Tuning a minibinder against a type III secretion system chaperone

The target is a type III secretion system chaperone, with this sequence: MNIPSHPLIADYAARLGVSDGVRADGRLTVLVDDKYRVHLQGARNGWLAISARLCTLPPDGLARERFLSEIGRQAAGMLSRHASACVVDPDEDALWLQQMVRPDADTGDVEEAVGRFANALSFWTGTARRAA

Its binding site spans a largely hydrophobic helical surface and neighboring strands, with charged residues around the edges.

The starting design is a helical minibinder of 86 residues: GPDFSIAEEFAEMYEITEEDKEEILRRFPDKFEEAKENFEREYGEELRAEGPELYEEELDRFLLLLIVILYLLFIFYEKWRRERRR

Co-folded model of the target and the binder:
């Protein structure tokens, strides 16, 4: 089985001095702003995924539906700026923030994308806490 | 100004079908009404000054982005769970 390998992760890790942090599955986790664990991972067709865990979902049922409804309501304000999106992780019943980077990006684009992602992550972390 | 064109890229990336869009619209009508009101409040004066066709085009893209978000929160989860069963 081929593990996705993305050359921009290696280049980005080298710029940060953390090349030995790239895992065997090709994932890199970096600490952004000394508090956010941000994951970079190759995806199919050369895309790069940037992601971070926001929270555990409320129990299935009305509480979860109300929570996700509030997340959806807040998303309209963020849509005017970025393509980062809240996504449910079915394996962990968790809410994640995700952003995708096009296959033809360069390392500077990745650095900028991570910076923008960190800003969105700060907003969504607070929003998710209040919505729970 | 705002760049809502990313909505089309997300819809393509996640292969959101017209059936999916119709399901989202049917399932969450209140959210789409709220989104239209928010759009009017945030952009209405500016876009109407530039032209009614621009207003409608940007509104359509804004609503498509909302469709994408609700799909990723509600429908993608259900499909993903079925495909990722251990």

Binder helix 4 lies against target residues including L68, I71, L79 and V87, while helix 1 reaches target Q98 and M100. All structures and outcomes here are computed from models of the interface, not measured. Every mutation is in the binder, and each mutant is built from and compared with the best design so far.

1. What happens when F10L in helix 1 is paired with L72Y in helix 4? Result: The mutant ranks about the same, and neither mutation is kept. Position 10 shifts its packing from target A83 to M100, and the tyrosine rests on target V87 as the leucine did. Binder K31 also reaches target G72, with no net benefit.

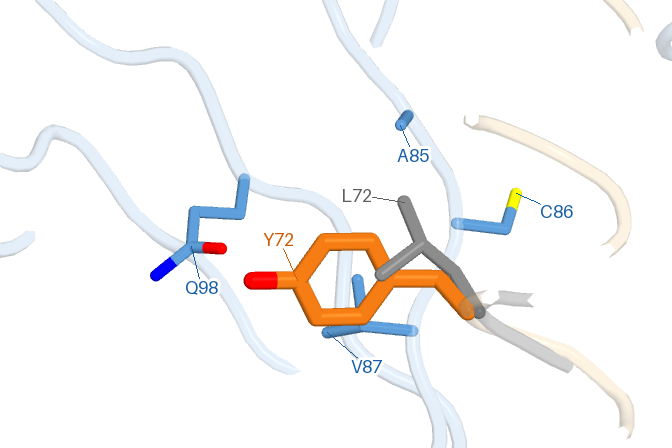
L72Y near target A85, C86, V87 and Q98, with the old side chain gray, the new one orange and target residues blue. Each close-up shows one of several predicted models, with close polar atoms joined by dashes; the text follows the consensus of the predictions, so the two can differ.

2. How do E9F and L65I fare together? Result: The calculation is essentially indifferent, so the starting design stays. Binder E9 has no stable target contact to lose, and isoleucine preserves the hydrophobic character of L65, which touches target L79. The mutant's placement is too uncertain to show what either new side chain does.

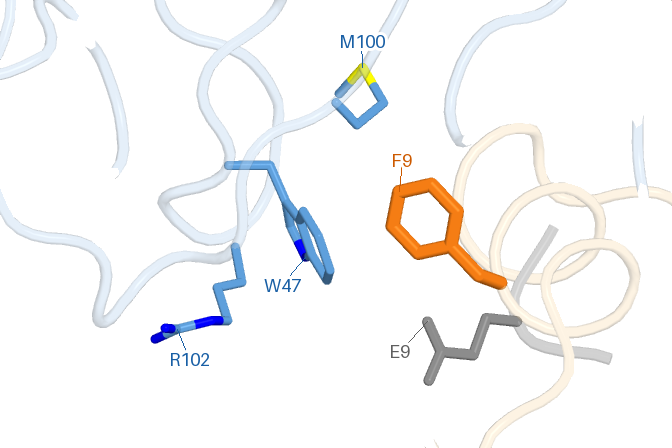
E9F with target W47, M100 and R102.

3. What if Y14R and F74L replace two aromatic residues? Result: The pair is predicted to destabilize the complex. Binder Y14 hydrogen-bonds to target Q98, while F74 covers target L68 and S69. Disturbing either contact could be costly, but the mutant has no reliable bound model to check.

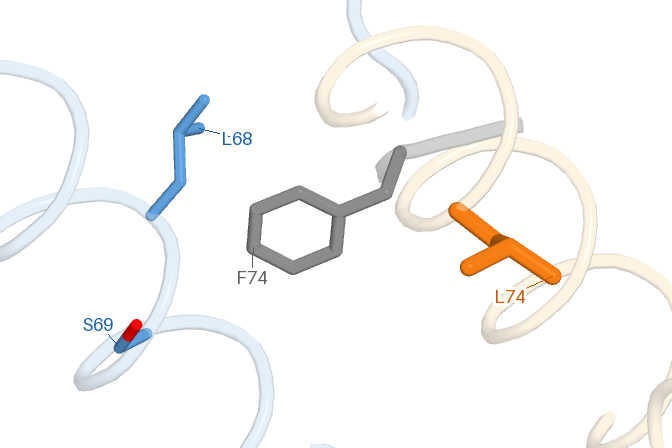
F74L beside target L68 and S69.

4. Does Y14R behave differently alongside L66F? Result: This mutant also ranks lower. Binder L66 only grazes target L79, and the new side chains cannot be placed with confidence. Two setbacks sharing Y14R suggest that the tyrosine's bond to target Q98 matters, although neither isolates it.

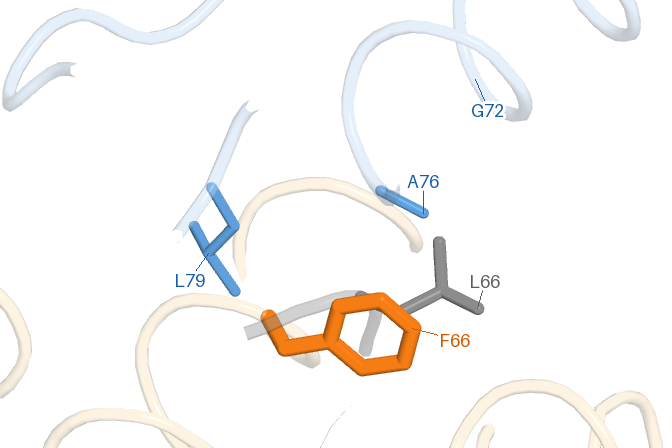
L66F with target G72, A76 and L79.

5. What do D3E, in a loop, and L73A, in helix 4, do? Result: The predicted effect is negative. Binder D3 has no consistent partner, whereas L73 nestles against target I71 and C86. Alanine probably leaves that hydrophobic spot underfilled, though the mutant's geometry is uncertain.

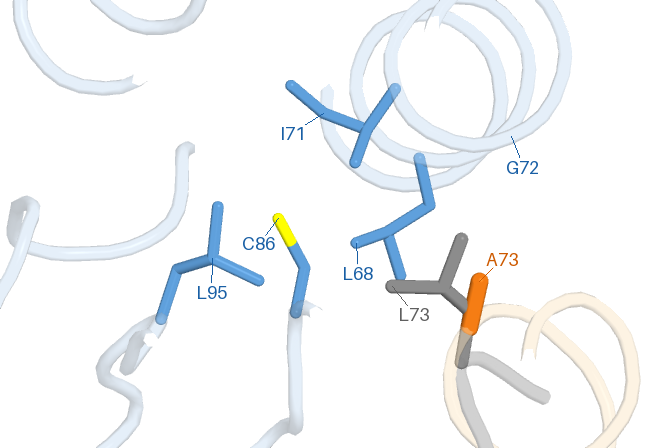
L73A among target L68, I71, G72, C86 and L95.

6. Does E34H alone, in helix 3, make a difference? Result: The ranking hardly moves, and the mutation is not kept. The glutamate makes no lasting contact with the target, and the model is too unsure to assign one to histidine.

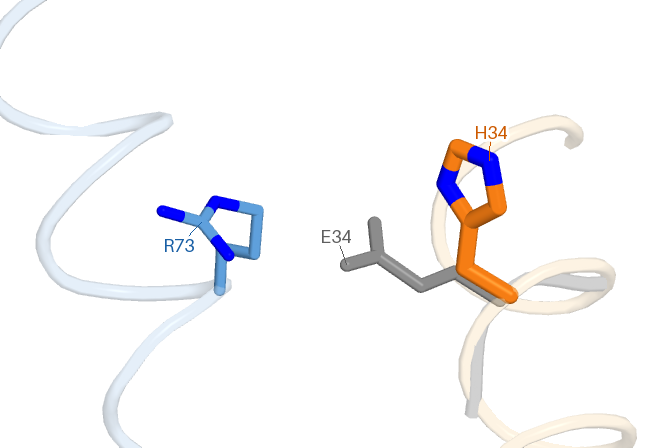
E34H near target R73, with the mutant laid onto the earlier design's pose.

7. What about F4V with L73S? Result: The calculation disfavors them. Valine shortens a helix 1 side chain that touches target S80, and serine puts a small polar group where leucine meets target I71 and C86. Lost packing is a plausible cause, but there is no dependable pose to confirm it.

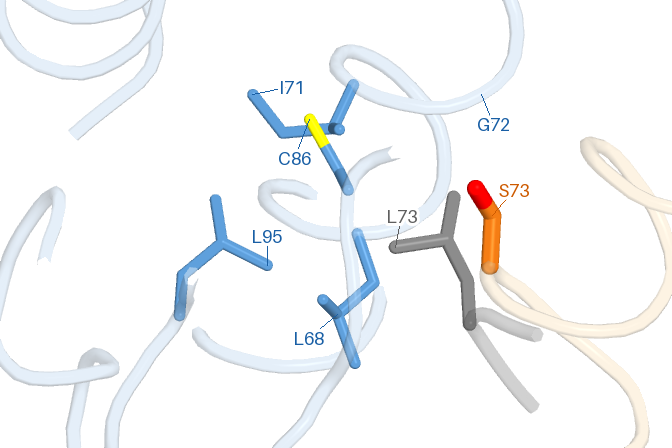
L73S among target L68, I71, G72, C86 and L95.

8. How does the complex respond to E34I and F76R? Result: The mutant ranks higher and becomes the best design so far. Neither original residue engages the target steadily. Afterward, binder I34 still has no regular partner and R76 only brushes target V88, so the contacts do not explain the gain. Both mutations are carried forward.

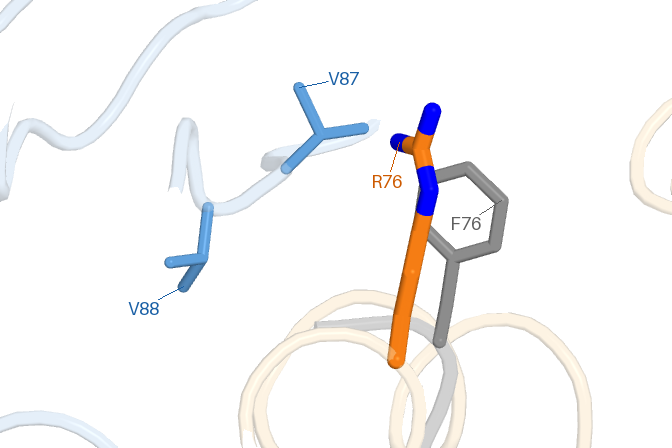
F76R beside target V87 and V88.

9. What follows from placing both L65P and L73F in helix 4? Result: The modelled interaction gets weaker. Binder L65 normally meets target L79, and L73 meets target I71 and C86. Proline tends to disrupt helices, and phenylalanine may fit poorly where leucine sits. Either could be responsible, and the mutant's binding mode is unresolved.

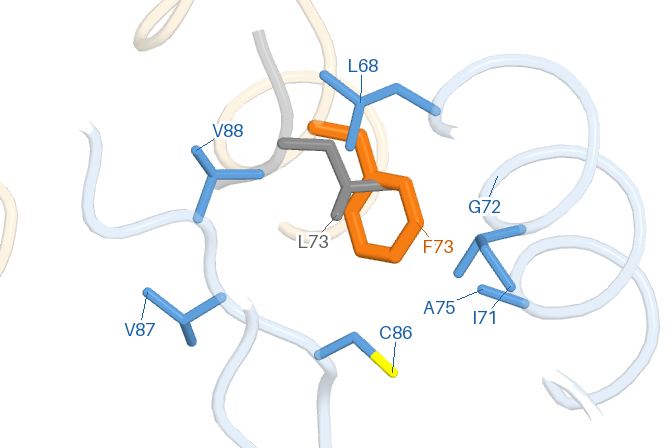
L73F with target residues including I71, G72, A75 and C86.

10. What does M13Y do on its own in helix 1? Result: It is predicted to stabilize the complex and joins the best design so far. Methionine lies against target W47 and M100. Tyrosine keeps both, extends to target A43 and R44, and adds a backbone hydrogen bond with R44. Its broad ring seems to cover this strand surface more fully. Elsewhere, binder K31 gains contact with target G72, and binder F62 with target S80.

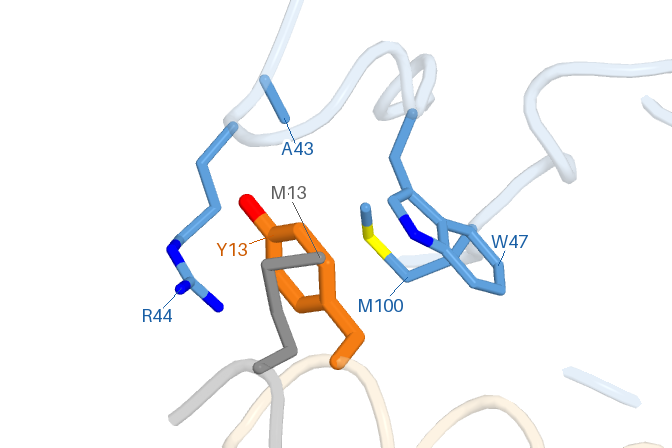
M13Y with target A43, R44, W47 and M100.

11. What if Y13F is now combined with F74E? Result: The mutant ranks lower. Binder F13 retains most of the tyrosine's contacts but loses target W47. Binder F74 rests on target L68, whereas E74 only skims L68 and S69. The K31 and F62 contacts just gained disappear, though binder E15 picks up packing against target R44. A charge beside a hydrophobic leucine is a likely liability, but the missing hydroxyl may also count.

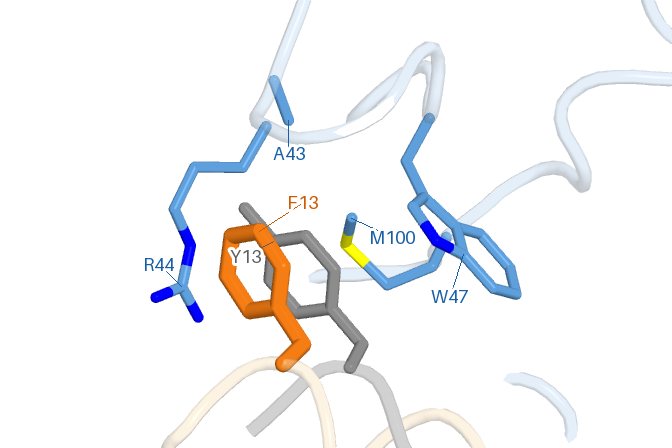
Y13F with target A43, R44, W47 and M100.

12. How does F10L perform when its partner is I69H? Result: The predicted effect is strongly positive, and both mutations enter the best design so far. Position 10 keeps target M100 and trades A85 for W47, while position 69 keeps target L79 and trades A75 for A85. Binder I6 now reaches target R102, and binder K31 hydrogen-bonds to target S69. The gain comes despite losses that include a salt bridge from binder E15 to target R44. Perhaps the smaller leucine makes room for histidine at target A85, but neither mutation is tested alone.

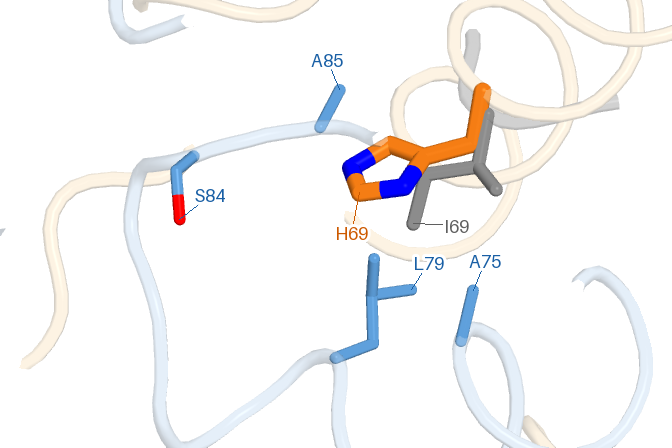
I69H among target A75, L79, S84 and A85.

13. Does removing a helix 4 side chain with L64G matter? Result: The predicted effect is neutral, and leucine stays. Neither residue holds a contact with the target, which probably explains the tolerance. A new contact between binder L73 and target L68 brings no evident advantage.

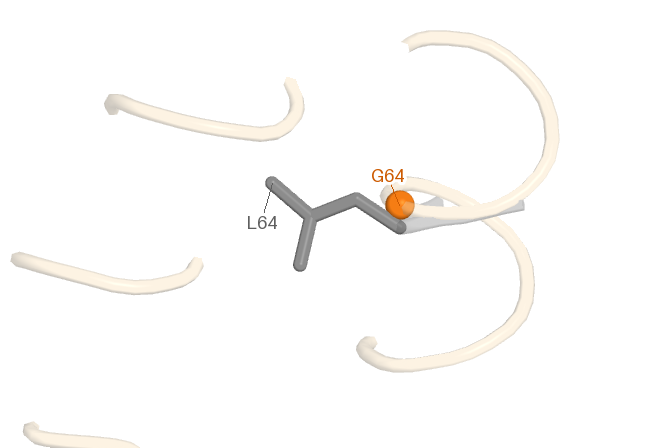
L64G, with no target residue close enough to be drawn.

14. What comes of E9R and Y14W in helix 1? Result: The mutant ranks level with the best design so far and is set aside. Binder E9 forms a salt bridge with target R102; arginine faces that like charge but finds a new bridge to target D104. Tryptophan gives up the hydrogen bond to target Q98 and makes only glancing contact. Binder L72 gains a backbone hydrogen bond with target V88, while binder I6 loses target R102. These gains and losses may cancel.

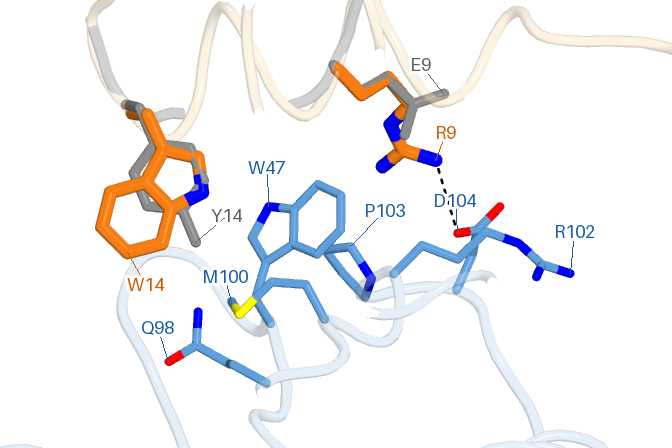
E9R and Y14W with target residues including W47, Q98, R102 and D104.

15. What is the effect of N38L in helix 3 together with L73W? Result: The modelled interaction gets much weaker. Binder N38 hydrogen-bonds to target S80 and the backbone of G77, where leucine can offer only packing. At position 73, tryptophan leaves target I71 and C86 for L68 and G72, suggesting that it is too bulky for leucine's place. Binder K31 loses target S69 and binder I34 loses target R73, and new contacts elsewhere do not compensate. Either mutation, or both, could drive the drop.

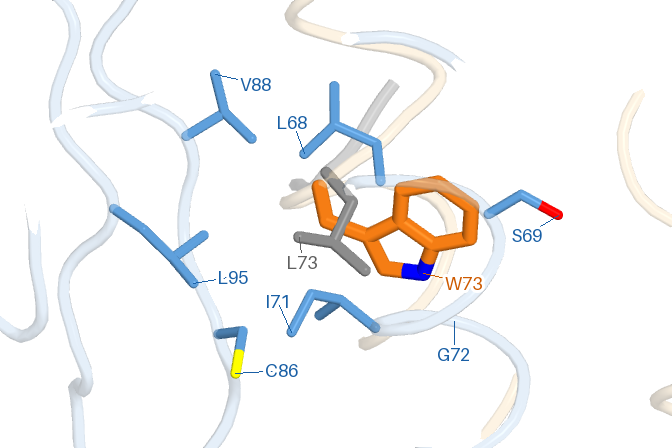
L73W with target residues including L68, I71, G72 and C86.

16. Does adding a hydroxyl through F62Y change anything? Result: The calculation has no clear preference, so phenylalanine stays. Both rings lie against target L79 and S80 from helix 4, and the hydroxyl finds no hydrogen-bond partner on the target.

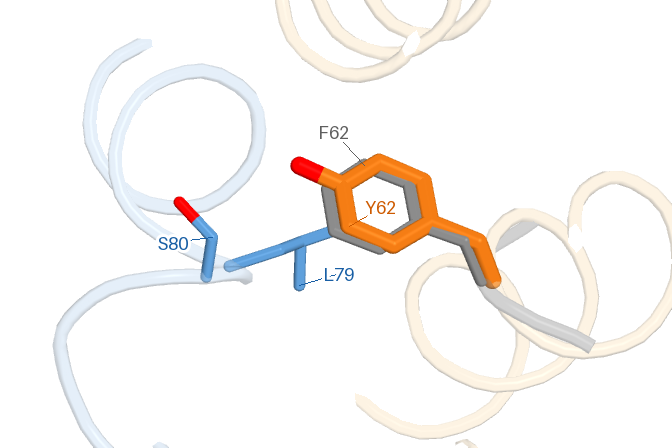
F62Y beside target L79 and S80.

The best design overall is mutant 12, which carries F10L, M13Y, E34I, I69H and F76R. It ranks far higher than the start and has a confidently predicted interface. Its sequence is: GPDFSIAEELAEYYEITEEDKEEILRRFPDKFEIAKENFEREYGEELRAEGPELYEEELDRFLLLLIVHLYLLFIRYEKWRRERRR

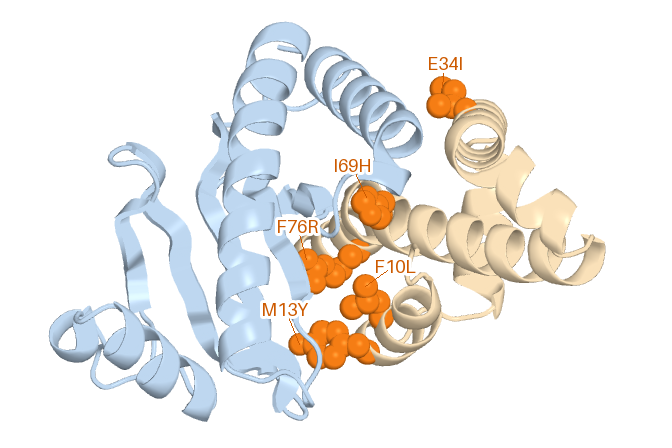
The whole final complex, with the target pale blue, the binder pale orange and the side chains that differ from the start as orange spheres.

What does this target want from a binder? Along helix 4, the predictions favor hydrophobic side chains of fitting size: binder L73 against target I71 and C86, binder F74 against target L68, and binder F62 and L65 against target L79. In helix 1, they favor tyrosine at 13, spanning target R44, W47 and M100. Leucine at 10 is favored when paired with histidine at 69. Binder I34 and R76 are also favored as a pair, for unclear reasons, although I34 lies against target R73 and A76 in the final model.

Polar contacts surround this packing. Binder Y14, K31, N38 and Y77 hydrogen-bond to target Q98, S69, S80 and R64, respectively. Acidic binder residues D3 and E9 pair with target R102, while binder R81 and R84 pair with target D60 and D91, though none of these polar positions is tested alone.

The predictions argue against smaller or aromatic replacements for binder L73, glutamate at 74, arginine at 14, proline at 65 and leucine at 38. Each warning comes from double mutants, and the most consistent is at position 73, where every mutant that gives up leucine ranks lower.